Redesigning a nanobody against an ergosterol biosynthesis protein

Our target is an ergosterol biosynthesis protein from Ascomycota: MLIMISALIALLPPHQGLLPSWLLLISTVALFNSIQNYATIALTQRVYAAQPKQTTPLSARTFGTWTALSSVIRLYAAYHVTNPQVYQMALFSYVIAWAHFMSEWLIFRTAKLGPGLAGPLVVATTSLVWMVNQQDFYVGV

Our starting nanobody, numbered sequentially along its chain, is: QLQLVESGGGLVQAGGSMRLSCAASRNIDDYQMGWHRQAPGKQRELVAKIWDDDPRYADSVKGRFTISRDNTKNTVYLQMNSLKVEDTAVYYCAAATEFGGWAYWGQGTQVTVSS

Structure prediction before any mutation:
């Protein structure tokens, strides 16, 4: 138990601050979600719950692939949070996610407020606000 | 809490060099450390900062100033080379945390660059 916990702690991002740990946590969770979308359409249907018939096996895999790409970007940012280019890549990945879920909720009406949308939207909004407000701390001068 | 005391300021001719020191009252490993300056009639500005041995500099001093730290002595240094009259200011040592910003400040040390 303690040896496994110590090995896991050694894998944590080297930089101080809470944002790197947040990026690691969220990217890891999203990577598992990415894999799940290759196995089932149900999780993608819960996100786009206003029009679940638009979700196909192909569209769920495409969503999963986008989520995996985003997770890779954010995982690298967790370990390189003081690199301004990597920080900006992760920030823009959250801008894209936020814009997608907001537009699918309010414009295209494929998503509706519910458990499936709330998680991704809260994560994207929280991460975006956090990264904008803490940019000077991590990469400023 | 954390107390910071600057030293090493004074009068220097343009083109000269000076080294500022900032002694901390306790361990600084968990802080981002920085040097700010305030010229007469101007707003205080960040000049250099160092976090985890990764120094960053304002464009106006890049290539001329070097920030470093010695965690065994709880001390931060600012080596200032090729000084210009425009570098004349009170220089402050400061420490930051992620959500607290620049929360801890020294009293400042005057640096005067004469032509």
């Amino acid at each position: 138990m303690l040896i496994m916990i110590s090995a896991l702690i050694a894998l944590l991002p080297p930089h101080q601050g809470l944002l790197p740990s947040w990026l690691l946590l969220i990217s890891t969770v999203a990577l598992f979600n990415s894999i799940q979308n290759y196995a089932t359409i149900a999780l993608t249907q819960r996100v786009y719950a206003a029009q679940p018939k638009q979700t196909t096996p192909l569209s769920a895999r495409t969503f999963g692939t986008w989520t995996a790409l985003s997770s890779v970007i954010r995982l690298y940012a967790a370990y390189h949070v003081t690199n301004p280019q990597v920080y900006q890549m992760a920030l823009f990945s959250y801008v894209i996610a936020w814009a997608h879920f907001m537009s699918e909720w309010l414009i295209f009406r494929t998503a509706k407020l519910g458990p499936g949308l709330a998680g991704p939207l809260v994560v994207a909004t929280t991460s975006l606000v956090w990264m904008v407000n803490q940019q000077d701390f991590y990469v400023g001068v | 809490q954390l107390q910071l005391v600057e030293s090493g300021g004074g009068l220097v001719q343009a083109g000269g060099s000076m080294r500022l020191s900032c002694a901390a009252s306790r361990n600084i490993d968990d802080y981002q450390m920085g040097w700010h300056r305030q010229a007469p009639g101007k707003q205080r500005e960040l000049v250099a900062k160092i976090w985890d041995d990764d120094p960053r500099y304002a464009d106006s001093v890049k290539g001329r100033f070097t920030i470093s730290r010695d965690n065994t002595k709880n001390t931060v240094y600012l080596q200032m080379n090729s000084l210009k009259v425009e570098d004349t200011a009170v220089y402050y040592c400061a420490a930051a945390t992620e959500f607290g910003g620049w929360a801890y400040w020294g009293q400042g040390t005057q640096v005067t660059v004469s032509s």

Every structure and binding outcome here is predicted by a computer model, not measured.

We begin with phenylalanine in place of the binder's Lys49 and valine in place of Glu98. Lys49, in CDR2, hydrogen-bonds to the target backbone at Asp136, Phe137 and Gly140; Glu98, in CDR3, bonds to target Leu18, Trp130, Gln134 and Tyr138. Our model estimates that the pair diminishes binding, so the starting design remains our baseline. No reliable complex emerges, probably because neither new side chain can hydrogen-bond.

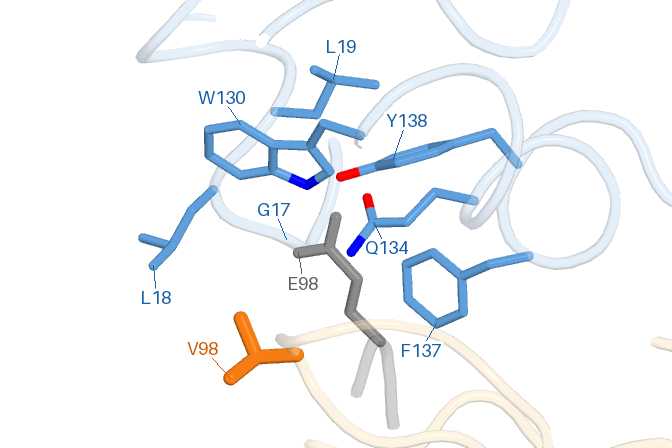
Valine (orange) in place of Glu98 (gray), with target residues including Trp130 and Tyr138 in blue. Dashes in these pictures mark polar contacts in a single prediction; some don't hold up in repeat predictions, and the text doesn't count them.

Next come phenylalanine in place of both Gln32 and Glu98, valine in place of Lys49, and isoleucine in place of Asp52. Gln32, in CDR1, bonds to the backbone of target Phe137, while Asp52, in CDR2, grazes target Pro14 and His15. In the prediction, these substitutions weaken binding. The model cannot settle on a placement, plausibly because so many polar groups are gone.

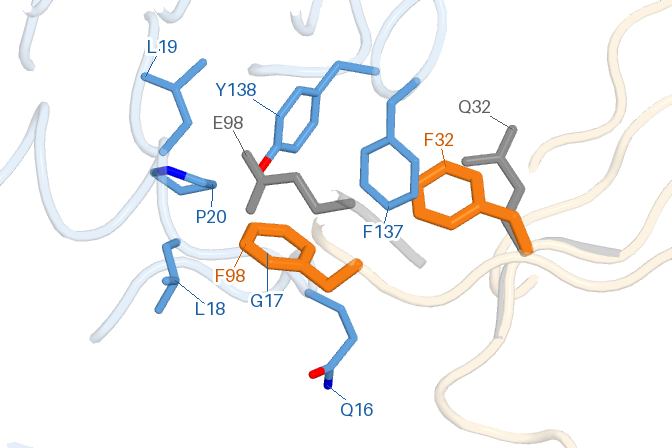
Phenylalanine in place of Glu98 and Gln32, overlaid on the earlier pose near target Leu18 and Phe137.

Now take glycine in place of Arg56, a CDR2 residue that bonds to target Thr82's backbone and rests against Val141. Predicted affinity stands below the baseline's. The pose becomes uncertain, suggesting that arginine helps hold this version of the binder in position.

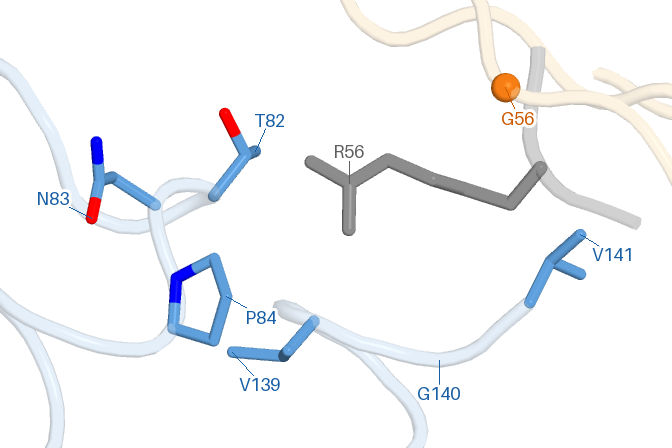
Glycine in place of Arg56, near target Thr82 and Val141.

Consider glutamate in place of Asp54, which bonds to target Thr82, with asparagine in place of Thr97, which brushes target Phe137. The model classes this design as affinity-lowering. It offers no dependable pose; the longer acid may overshoot Thr82, but we cannot separate the two substitutions.

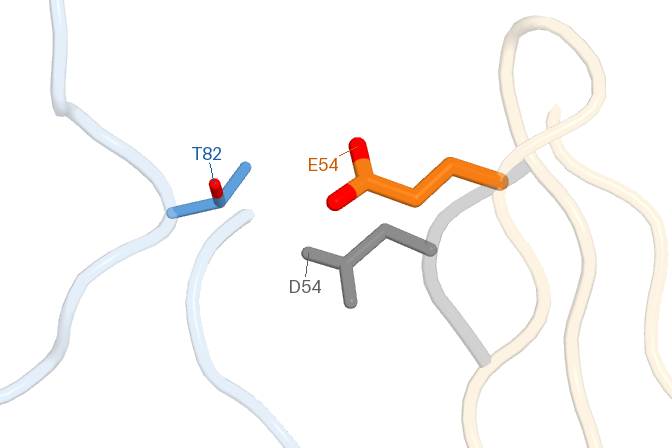
Glutamate in place of Asp54, beside target Thr82.

Suppose we put tryptophan in place of Glu98, the partner of target Trp130 and Tyr138, and change nothing else. If we do, the binder is expected to bind worse. No convincing complex forms, probably because a bulky ring cannot accept the hydrogen bonds that the carboxylate does.

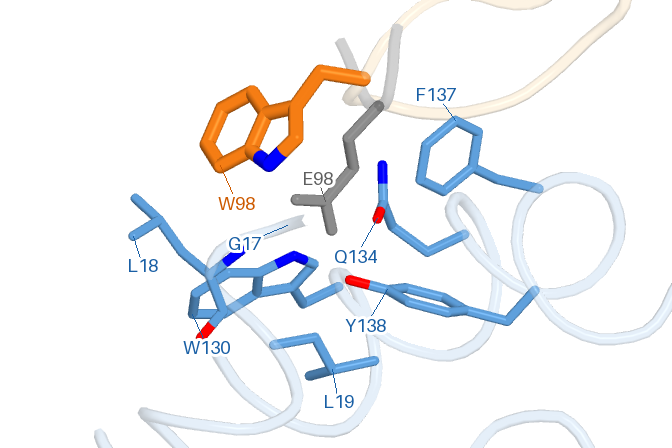
Tryptophan in place of Glu98, near target Trp130 and Tyr138.

Another design has isoleucine in place of Glu98 and glutamate in place of Trp51, whose CDR2 ring lies against target His15, Gln16, Thr82, Phe137 and Tyr138. Compared with the baseline, it is predicted to reduce affinity. The pose is unresolved, and both polar bonding and ring packing have likely suffered.

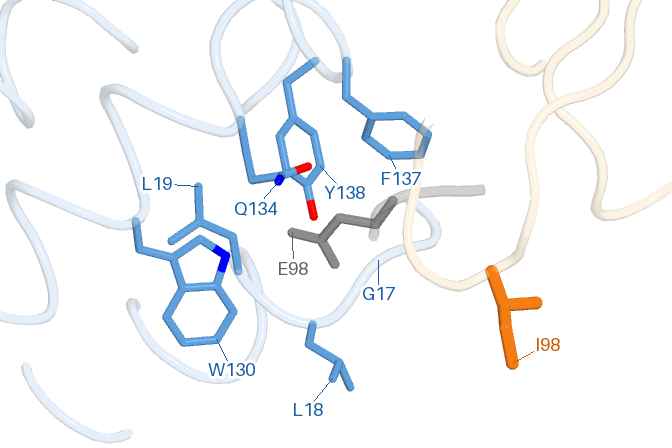
Isoleucine in place of Glu98, overlaid on the earlier pose near target Trp130 and Tyr138.

Now we have valine in place of Asp30, phenylalanine in place of Trp51, methionine in place of Tyr57, and threonine in place of Gly100. Of these, only Trp51 is well engaged: Asp30 grazes target Gln16, Tyr57 grazes target Val141, and Gly100 has no lasting contact. Our model estimates that the set boosts binding, and it becomes the baseline. Phe51 keeps tryptophan's partners, while neighboring Asp52 now bonds to and packs against target His15. The smaller ring may let the loop settle, though no single substitution can take the credit.

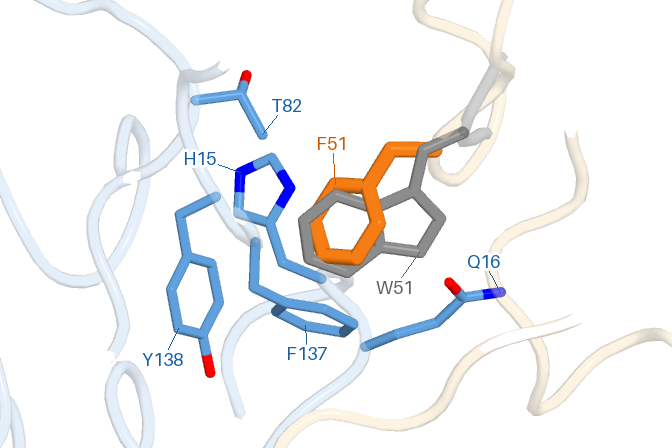
Phenylalanine in place of Trp51, among target His15, Phe137 and Tyr138.

From there we try leucine in place of Gln32 and arginine in place of Glu98, the hydrogen-bond partners of target Phe137 and Tyr138 respectively. As modelled, this greatly weakens binding. No trustworthy pose remains; leucine lacks glutamine's amide, and arginine presumably brings donors to a site that needs acceptors.

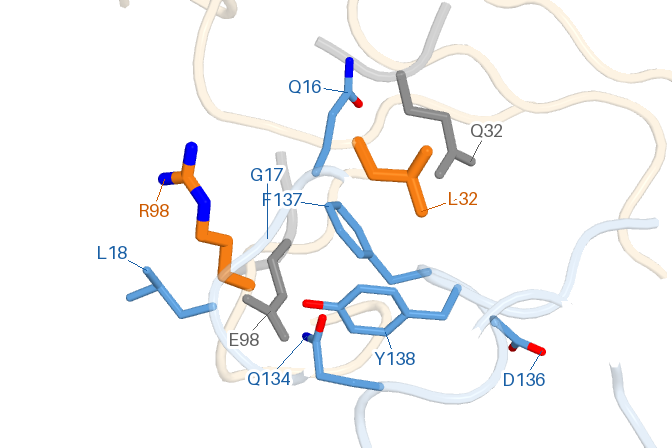
Arginine in place of Glu98 and leucine in place of Gln32, near target Phe137 and Tyr138.

Next is asparagine in place of Tyr31, whose CDR1 backbone bonds to target Gln16, with aspartate in place of Thr97, beside target Phe137. Computed affinity falls below the baseline's. Both contacts persist, and the binder's Asp52 even adds a backbone bond to Gln16, so the contacts don't explain the loss.

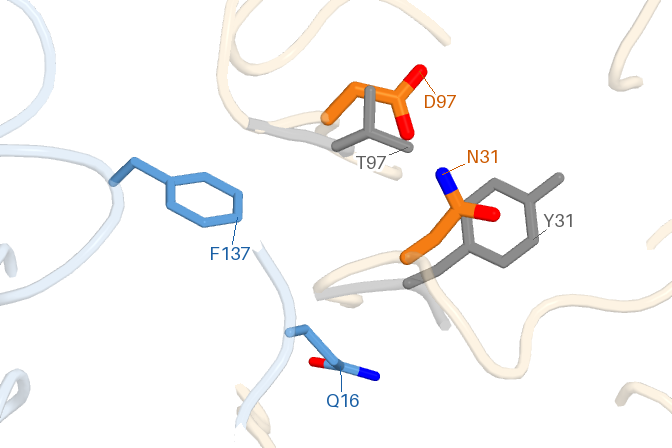
Asparagine in place of Tyr31 and aspartate in place of Thr97, near target Gln16 and Phe137.

What about serine in place of Asp52, which bonds to target His15 and leans on His15 and Gln16? The model rates this as affinity-enhancing, so we carry it forward. Ser52 trades those contacts for a backbone bond to Gln16. The binder's Asp29 backbone now bonds to His15, and Phe51 leaves His15 to reach target Pro14 and Val81. A smaller side chain seems to let its neighbors fit more closely.

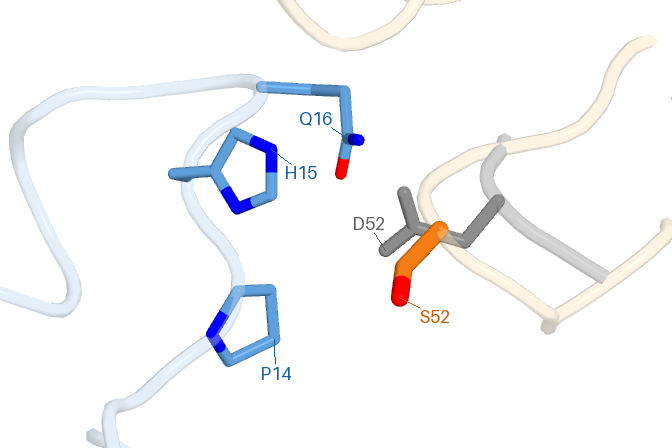
Serine in place of Asp52, beside target Pro14, His15 and Gln16.

In CDR3, we put isoleucine in place of Phe99, which sits against target Leu18 and Trp130. With that substitution, the binder is expected to bind about equally well, and we keep phenylalanine. Ile99 retains Leu18 but loses Trp130, suggesting that an aromatic ring is optional here.

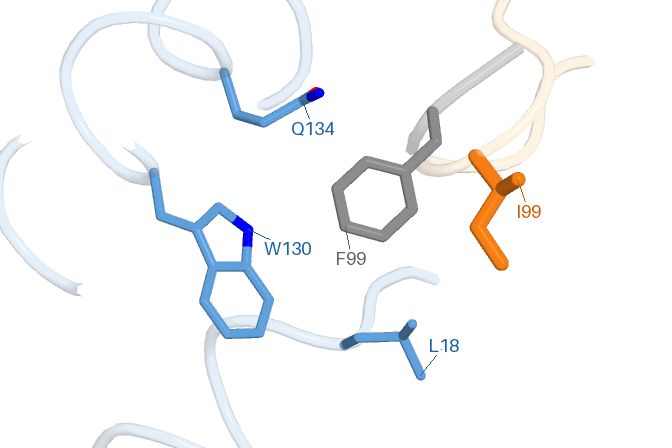
Isoleucine in place of Phe99, near target Leu18 and Trp130.

Then comes glutamate in place of Ser52, whose backbone bonds to target Gln16. Against the baseline, this is predicted to reduce affinity sharply. Glu52 bonds to and packs against both target His15 and Gln16, but the binder's Asp29 loses its bond, and Phe51 loses target Pro14 and Val81. The longer side chain apparently gains contacts at its neighbors' expense.

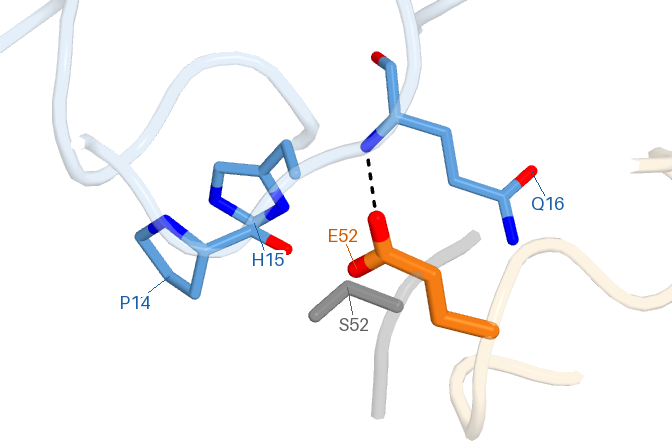
Glutamate in place of Ser52, beside target His15 and Gln16.

We turn to aspartate in place of both Val30, which skims target His15 and Gln16, and Thr97, which skims target Phe137. Our model estimates that binding diminishes greatly. There is no reliable structure to inspect, but added negative charge may be unwelcome at these edges.

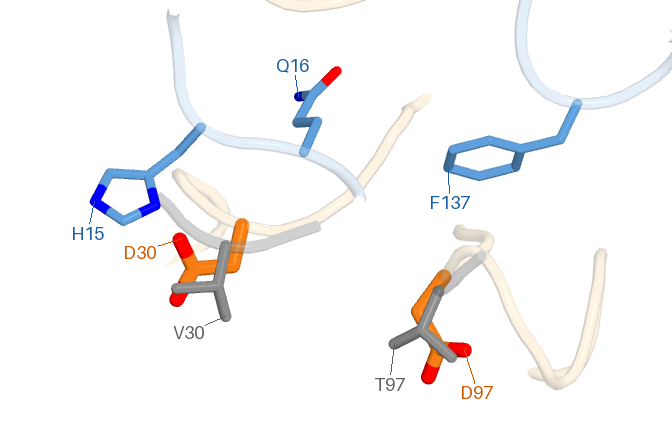
Aspartate in place of Val30 and Thr97, near target His15, Gln16 and Phe137.

Now put tryptophan in place of both Phe51 and Ser52. Both contact target Gln16, and Phe51 also spans Pro14, Val81, Thr82, Phe137 and Tyr138. The prediction is that this weakens binding substantially. Trp51 picks up target His15 and Gly17 but loses Pro14, Val81 and Thr82, while Trp52 touches Gln16 without the backbone bond. Two large rings probably crowd this loop.

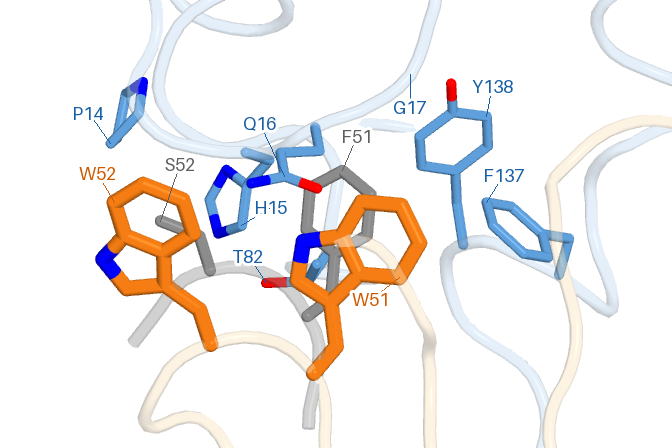
Tryptophan in place of Phe51 and Ser52, near target Pro14, Gln16 and Phe137.

The next design combines leucine in place of Gln32, aspartate in place of Thr97, isoleucine in place of Glu98, and serine in place of Thr100. The threonines make little or no contact, whereas Gln32 bonds to target Phe137, and Glu98's bonds now extend to target Leu19's backbone. Predicted affinity stands far below the baseline's. The model finds no firm pose, most likely because two polar anchors have become hydrophobic.

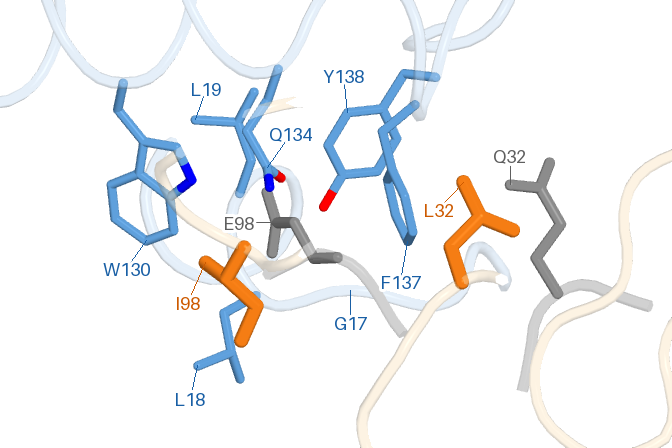
Isoleucine in place of Glu98 and leucine in place of Gln32, near target Trp130, Phe137 and Tyr138.

Here we have valine in place of Met33, leucine in place of Phe51, tyrosine in place of Met57, and glycine in place of Thr100. Phe51 packs broadly, Met57 grazes target Val141, and the others have no stable contact. The model labels this design affinity-lowering. Ser52 gains contacts with target Pro14 and His15, but Leu51 misses Pro14 and Val81, and the binder's Asp29 and Glu98 each lose a bond. Leucine may fill the site less well, although the other substitutions could contribute.

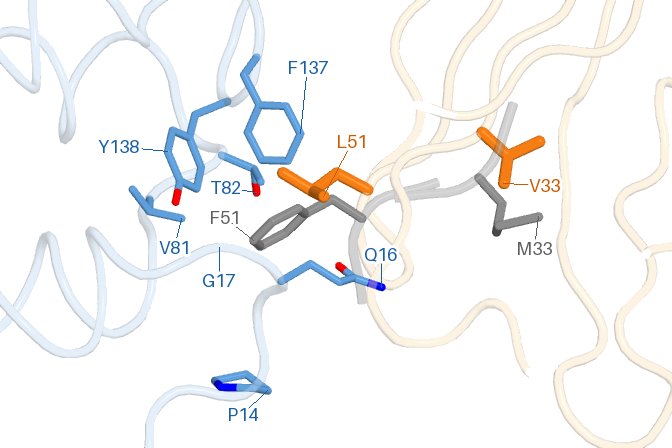
Leucine in place of Phe51 and valine in place of Met33, with target Pro14, Val81 and Phe137.

Take glycine in place of Arg56 together with lysine in place of Thr97. Arg56 still contacts target Thr82 and Val141, and Thr97 brushes target Phe137. If both substitutions are made, the binder is predicted to bind better, and this becomes the baseline. Gly56 gives up the Thr82 bond, and Lys97 only grazes Phe137. Elsewhere, Lys49 regains target Val141, Phe51 reaches target Gly17, and the backbone bond to target Gln134 passes from Glu98 to Phe99. Since Gly56 alone hurt the starting design, the gain may depend on lysine or on the substitutions accumulated since.

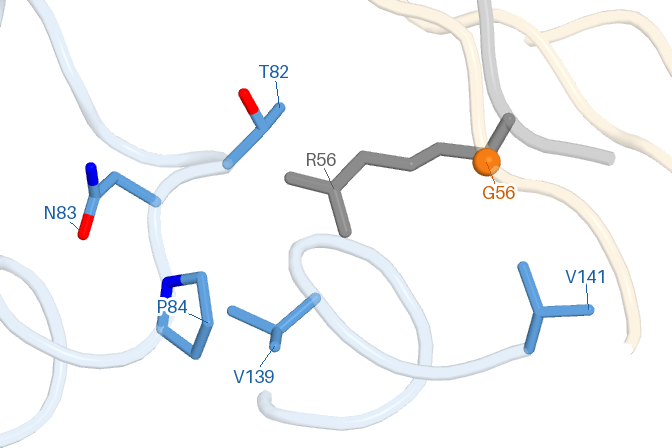
Glycine in place of Arg56, near target Thr82 and Val141.

That design is our best overall, predicted to bind far better than the start, with moderate confidence in its interface: QLQLVESGGGLVQAGGSMRLSCAASRNIDVYQMGWHRQAPGKQRELVAKIFSDDPGMADSVKGRFTISRDNTKNTVYLQMNSLKVEDTAVYYCAAAKEFTGWAYWGQGTQVTVSS

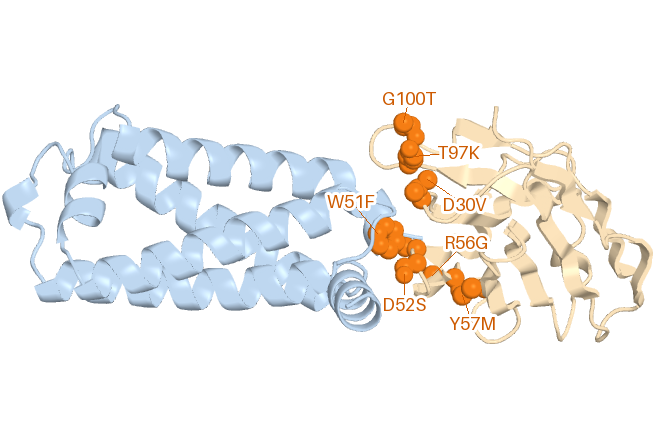
The final complex, with the target pale blue, the binder pale orange, and side chains changed from the start as orange spheres.

So what does this target want? The predictions favor glutamate at binder position 98, bonding to target Trp130, Tyr138 and the backbone of Leu18 and Leu19. They favor keeping Gln32 and Lys49 for the target backbone around Phe137, and Asp54 for target Thr82, though none of those was changed alone. In CDR2 they prefer phenylalanine at 51 beside a small serine at 52. Position 99 tolerates either phenylalanine or isoleucine, and in this setting the model also favors glycine at 56 paired with lysine at 97.

The same predictions argue against making the polar anchors hydrophobic, putting long or bulky side chains at 52, and, more tentatively, placing aspartate at 97.